The starting design is a nanobody that lays its CDR3 loop along a strand of a thioesterase from Pseudomonadota, while its framework rests against a nearby helix. All structures and binding outcomes here are predictions, with no experiments behind them.

Target: MGHMNVMYYINFFDQASCHALSACGYKWTEMGDQNMGFADVKHTVEYKGEQKVGSPIVVESCVTRRGRTSLTLKHRMTNAETGELAATMEVITIHFDLAARKPVPLREDTIELIDSLLVENPED

Starting nanobody: DVQLVESGGGLVQAGGSLGLSCAASGTSIENEQVGWYRQAPGKQREMVATSDGDGKTTYADSAKGRFTISRDNAKNTVYLQMNSLKPEDTAVYYCNYVKRLTFRTMEIYWGQGTQVTVSS

The two are predicted to dock like this:
């Protein structure tokens, strides 16, 4: 029960996505004021090693693809004590007008920040 | 390509009811986990209700007794009936579908969300 709880992994990865988007120039408070956001369309999760609830973990993130309206993010969770890779998640997310409910282009002023996180073919 | 499309959101008075639906295409939801999640402004997305492939349902404490998840596998559609709505239920509601590829790998697909606004 407590050793393979999908919700624990998803919660950590969702926070990591928020942090990665903020590092890309998409701060949560600013997007809300502008009625803009990101809509995740797909998560691909791979479990690499079992972790007990409460294990010390580190999540590292990168951008693996930048499209016109979309980002693909990759998150790696490792055990901070052992260094073991615990899980990965790939996220496909779309810049989104929350009022119109449609994709919109990434902001031009964020491209340099996004590209600073861009990693082609990241290792697991 | 898997797509999930939510509908049924809108503005409703506190105490009212609203039914959400989520039509899936590009895959079958039969024998797979589906669910409803919500995200209010400034908050993390939280589970509202799930239905696993065996038909077992799980609800968040905030939804128990008021919300009912159901599915129609023949129509490839997931539903959320929301009764006794409160202003704190205001959020964008997302459906999801979990496809387990192996015991170690799963794909989670999300819809675009539908806005539910509950006025006092």
């Amino acid at each position: 029960m407590g050793h393979m709880n999908v919700m624990y992994y998803i919660n950590f990865f969702d926070q990591a996505s928020c942090h990665a988007l903020s590092a890309c120039g998409y701060k949560w408070t600013e997007m809300g004021d502008q009625n803009m956001g990101f809509a995740d369309v797909k998560h691909t999760v791979e479990y690499k090693g079992e972790q007990k609830v409460g294990s010390p973990i580190v999540v590292e993130s990168c951008v693996t693809r930048r499209g016109r309206t979309s980002l693909t993010l990759k998150h790696r969770m490792t055990n901070a004590e052992t260094g073991e890779l615990a899980a990965t998640m790939e996220v496909i997310t779309i810049h989104f007008d929350l009022a119109a409910r449609k994709p919109v282009p990434l902001r031009e002023d964020t491209i340099e920040l996004i590209d600073s996180l861009l990693v082609e073919n990241p290792e697991d | 390509d898997v797509q999930l499309v939510e509908s049924g959101g809108g503005l409703v008075q506190a105490g009212g009811s609203l039914g959400l639906s989520c039509a899936a295409s590009g895959t079958s939801i039969e024998n797979e986990q589906v669910g409803w999640y919500r995200q209010a402004p400034g908050k993390q997305r939280e589970m509202v209700a799930t239905s696993d492939g065996d038909g077992k349902t799980t609800y968040a404490d905030s939804a128990k007794g008021r919300f009912t998840i159901s599915r129609d596998n023949a129509k490839n559609t997931v539903y959320l009936q929301m009764n006794s709505l409160k202003p704190e239920d205001t959020a964008v509601y997302y459906c999801n579908y979990v496809k387990r590829l192996t015991f170690r790998t799963m794909e989670i697909y999300w819809g675009q969300g539908t806005q539910v606004t509950v006025s006092s």

Numbering runs sequentially along each chain, not by an antibody scheme. The binder's Arg104, Met106, Ile108 and Trp110 form backbone hydrogen bonds with target Tyr47, Val45, His43 and Val41, respectively. Binder Tyr37 and Met47 lean on the target's helical Met7, and salt bridges join binder Arg45 and Glu107 to target Asp40 and Lys42.

Problem: What does glycine in place of Arg100, in CDR3, do?

Solution: The modelled interface deteriorates sharply. Arg100 only grazes target Tyr47, yet the edited binder cannot be placed reliably. That contact hardly explains the loss; glycine may make the loop too flexible.

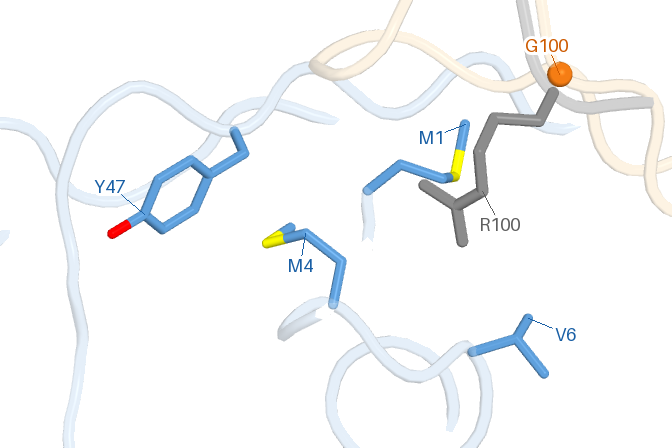
Glycine in place of Arg100 near target Val6 and Tyr47, with the old side chain gray, the new residue orange and the target blue. Each close-up shows one of several predicted models, with close polar atoms joined by dashes; the description keeps to bonds found in a majority of the models.

Problem: How does glutamate in place of Tyr109, also in CDR3, fare?

Solution: Computed binding goes down. Both side chains lie against target Lys42, and glutamate adds a salt bridge. Binder Glu107 already pairs with that lysine, so a second acid may be worth less than an aromatic face.

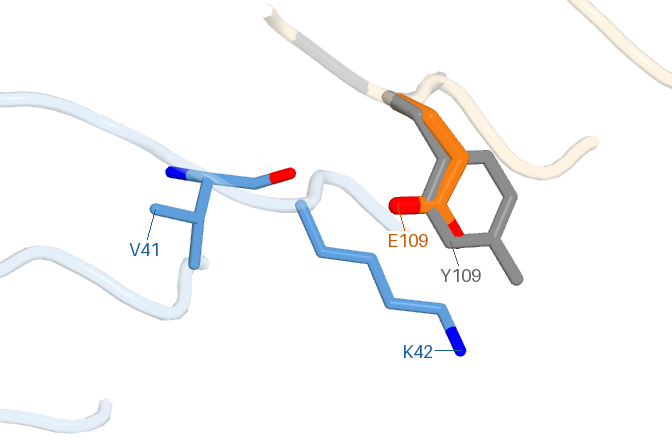
Glutamate in place of Tyr109, beside target Val41 and Lys42.

Problem: What about valine in place of Met106 in CDR3?

Solution: The modelled interface improves, making this the best design so far. Valine keeps the backbone bond and the packing against target Val45 and Tyr47, but gives up target Val6. Binder Ile108 now reaches that residue, and binder Tyr37 meets target Ile10. A short, branched side chain probably suits the paired strands.

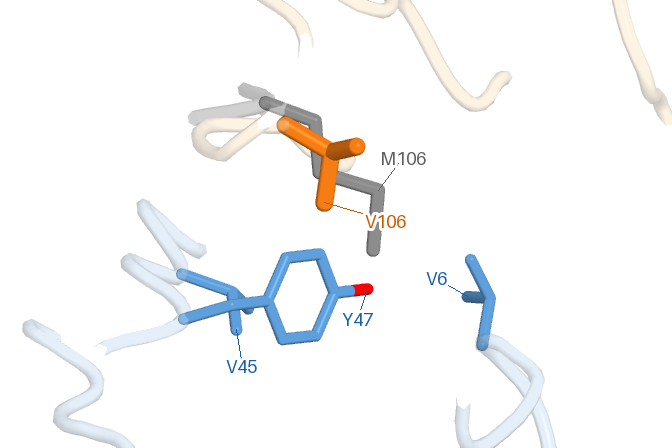
Valine in place of Met106, with target Val6, Val45 and Tyr47.

Problem: With Val106 kept, what follows from lysine in place of Thr50 in CDR2?

Solution: This is expected to be a much weaker binder. Threonine brushes target Met7, whereas lysine finds no lasting partner, and the newly gained packing on target Val6 and Ile10 disappears. A charge seems ill suited to this greasy patch.

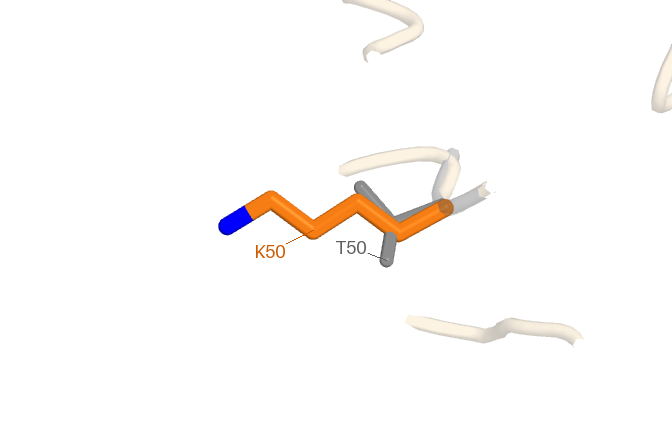
Lysine in place of Thr50, with the old binder laid onto the new pose and no target residue near enough to draw.

Problem: What happens with asparagine in place of Ile108 in CDR3?

Solution: Computed binding falls steeply, and no dependable pose emerges. Isoleucine nestles among target Val6, Ile10 and His43, bridging helix and strand. A polar amide is probably a poor match for that largely nonpolar space.

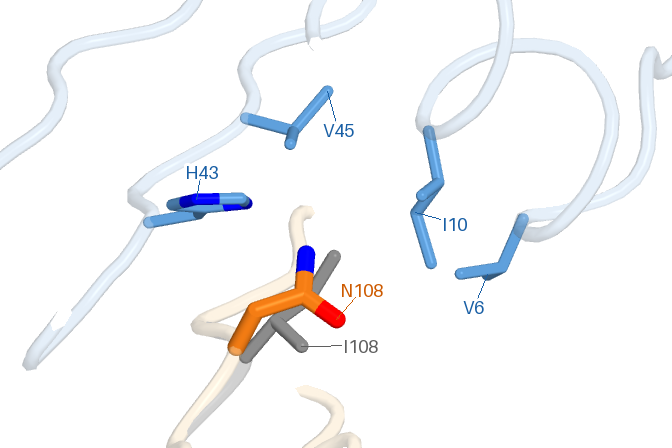
Asparagine in place of Ile108, laid onto the earlier pose, with target Val6, Ile10, His43 and Val45.

Problem: How does tryptophan in place of Tyr109 compare?

Solution: It scores about level with the best design so far and is not kept. Either ring covers target Lys42, apparently to similar effect, although packing elsewhere on target Val6 and Ile10 is lost.

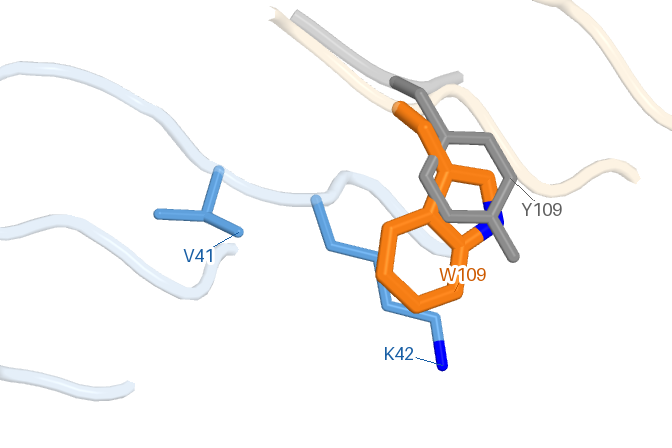
Tryptophan in place of Tyr109, beside target Val41 and Lys42.

Problem: What if leucine in place of Asn96, in CDR3, accompanies tryptophan in place of Tyr109?

Solution: Computed binding goes up, and both edits are carried forward. Tryptophan alone made little difference, which points to leucine, by itself or together with the new ring. Their contacts do not explain the gain: position 96 still just skims target Ile10, and 109 still rests on target Lys42. Leucine may better suit the nonpolar surroundings.

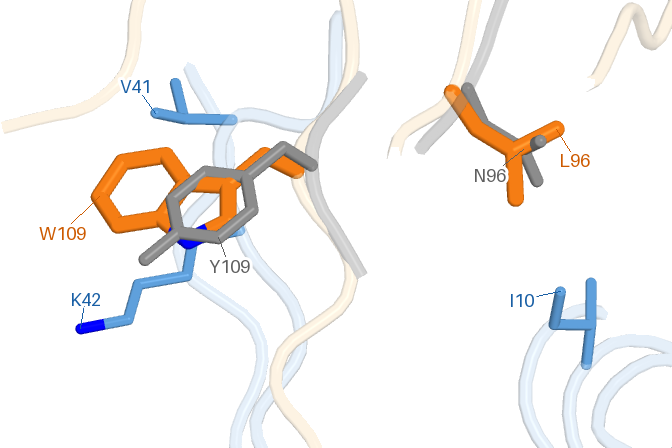
Leucine in place of Asn96 and tryptophan in place of Tyr109, with target Ile10, Val41 and Lys42.

Problem: What does isoleucine in place of Glu107, in CDR3, do?

Solution: The design scores far below the best so far. Glutamate's packing and salt bridge with target Lys42 vanish, and isoleucine holds no contact of its own. The binder shifts, and its Arg45 loses salt bridges to target Asp14 and Asp40, suggesting that Glu107 helps set the pose.

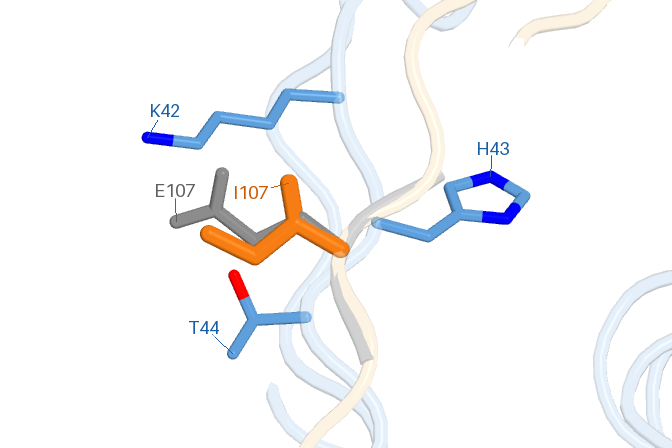
Isoleucine in place of Glu107, near target Lys42, His43 and Thr44.

Problem: And glycine in place of Ile108?

Solution: The modelled interface deteriorates badly. The backbone bond to target His43 survives, but the side-chain packing on target Val6, Ile10 and His43 is gone. Strand pairing alone appears insufficient here.

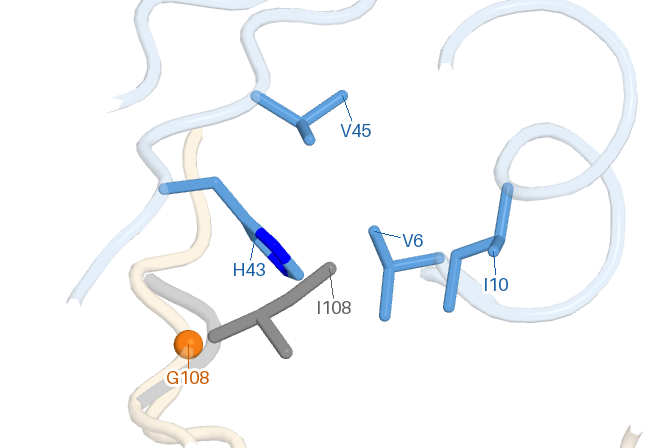
Glycine in place of Ile108, with target Val6, Ile10, His43 and Val45.

Problem: How does phenylalanine in place of Thr50 fare?

Solution: It is expected to be a stronger binder and becomes the best design so far. Where threonine scarcely reaches target Met7, the ring presses against both Val6 and Met7. Covering this hydrophobic helix face is the likely benefit, which also fits the result with lysine.

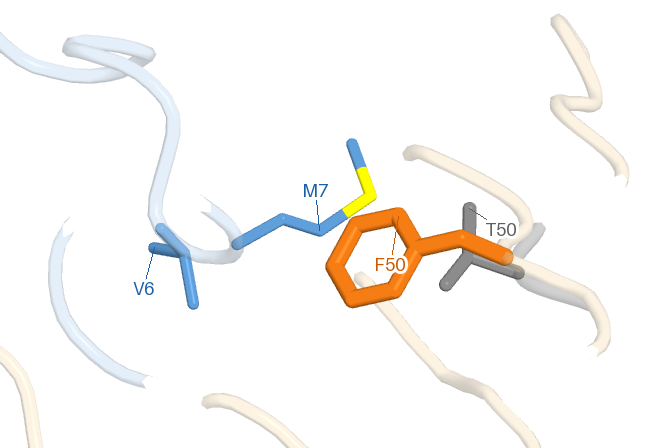
Phenylalanine in place of Thr50, with target Val6 and Met7.

Problem: With Phe50 kept, what comes of two CDR3 edits, leucine in place of Phe103 and histidine in place of Trp109?

Solution: Computed binding drops. Neither residue at 103 holds a contact, while histidine gives up tryptophan's packing on target Lys42 and the pose moves. The smaller, more polar ring is a plausible cause, but the edits cannot be separated.

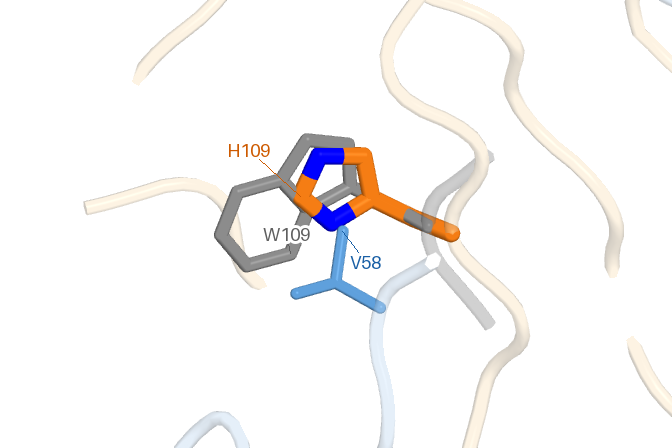
Histidine in place of Trp109, with target Val58 and the old binder laid onto the new pose.

Problem: What about valine in place of Thr105 with methionine in place of Ile108, both in CDR3?

Solution: The pair scores far below the best design so far. Valine touches target Glu46 as threonine does, and methionine keeps isoleucine's contacts while adding target Val45. The contacts leave this loss unexplained, and neither edit can be singled out.

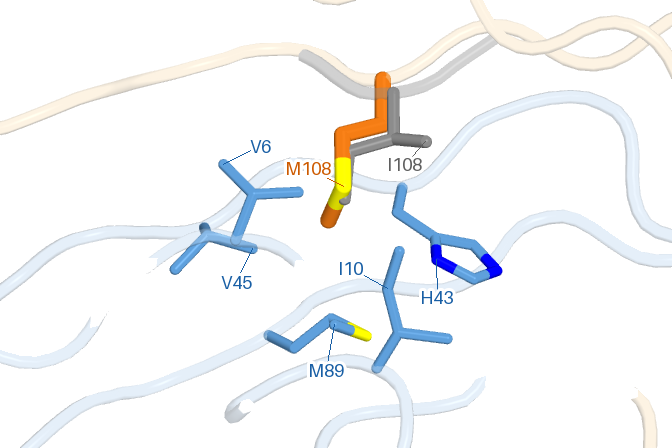
Methionine in place of Ile108, among target Val6, Ile10, His43, Val45 and Met89.

Problem: How do aspartate in place of Glu107 and glutamate in place of Trp109 behave together?

Solution: A much weaker binder is expected. Aspartate retains the salt bridge to target Lys42 and adds a hydrogen bond to target Thr44, while Glu109 still lies against the lysine. Contacts with target Asn11 and Glu46 are lost elsewhere. Trading a ring for an acid at 109 may hurt as before, though the shorter Asp107 could contribute.

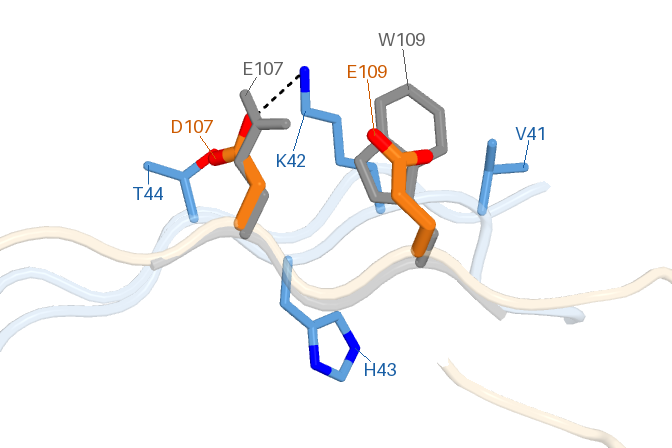
Aspartate in place of Glu107 and glutamate in place of Trp109, along target Val41 to Thr44.

Problem: What does arginine in place of Asp54, in CDR2, do?

Solution: Computed binding is essentially unchanged, and the edit is not kept. Neither side chain engages the target consistently, which probably explains why reversing the charge matters little, although binder Gln44 loses a hydrogen bond to target Asn11.

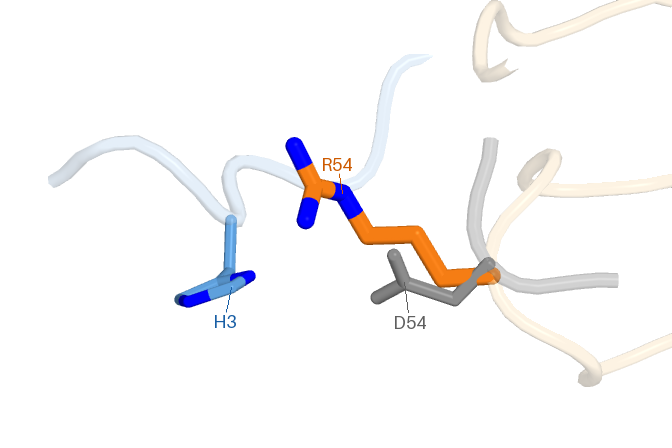
Arginine in place of Asp54, near target His3.

Problem: What follows from tyrosine in place of Phe50 with arginine in place of Ile108?

Solution: The modelled interface deteriorates greatly. Tyrosine lets go of target Val6 and Met7. Arginine keeps the backbone bond and touches target Ile10 and His43, but loses Val6. Both edits add polarity beside the hydrophobic helix face, so either could be responsible.

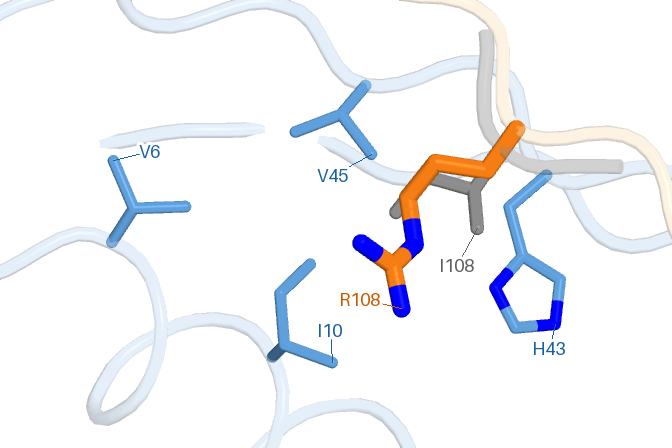
Arginine in place of Ile108, with target Val6, Ile10, His43 and Val45.

Problem: How do glycine in place of Val106 and serine in place of Glu107 fare?

Solution: Computed binding plunges, leaving no trustworthy pose. The edits remove both the side chain that rests on target Val45 and Tyr47 and the charge that pairs with target Lys42. Glycine may also loosen the strand, but each edit's share is unknown.

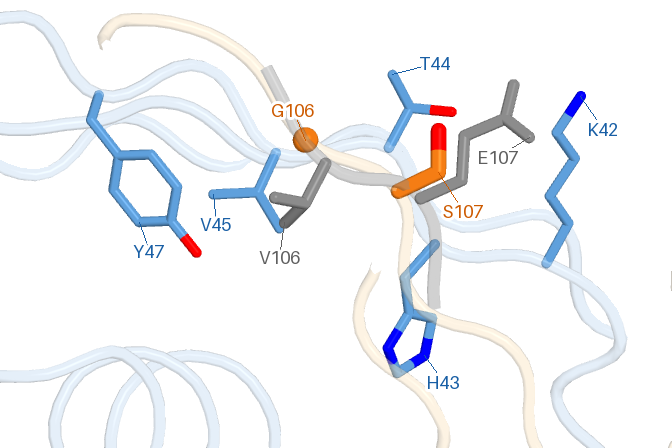
Glycine in place of Val106 and serine in place of Glu107, with target Lys42, Val45 and Tyr47.

The best design overall carries Phe50, Leu96, Val106 and Trp109. It has a confidently modelled interface and is expected to be a much stronger binder than the starting design.

Final nanobody: DVQLVESGGGLVQAGGSLGLSCAASGTSIENEQVGWYRQAPGKQREMVAFSDGDGKTTYADSAKGRFTISRDNAKNTVYLQMNSLKPEDTAVYYCLYVKRLTFRTVEIWWGQGTQVTVSS

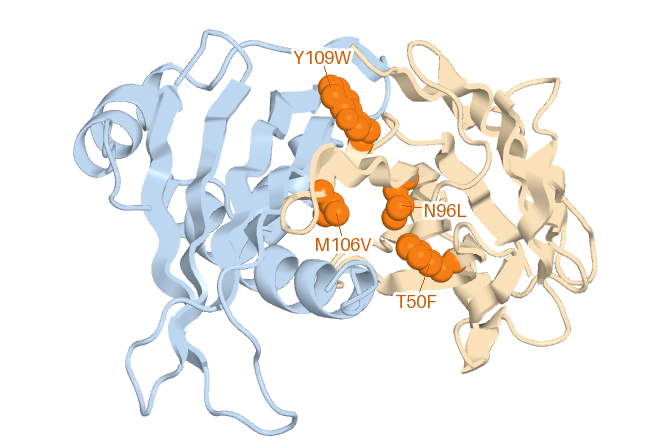
The whole final complex, target pale blue and binder pale orange, with side chains that differ from the start as orange spheres.

The predictions favor a binder that pairs its backbone at 104, 106, 108 and 110 with the target strand from Val41 to Tyr47, while covering target Val6, Met7 and Ile10 with nonpolar side chains. On the binder, that means compact valine at 106, isoleucine at 108, phenylalanine at 50 and, at least alongside Trp109, leucine at 96. Target Lys42 is best served by glutamate at binder position 107 and a large aromatic ring, tyrosine or tryptophan, at 109.

The predictions argue against lysine at 50, glycine at 100, a polar or missing side chain at 108, removing the charge at 107 and placing an acid at 109. An added salt bridge or hydrogen bond does not by itself raise computed binding against this target.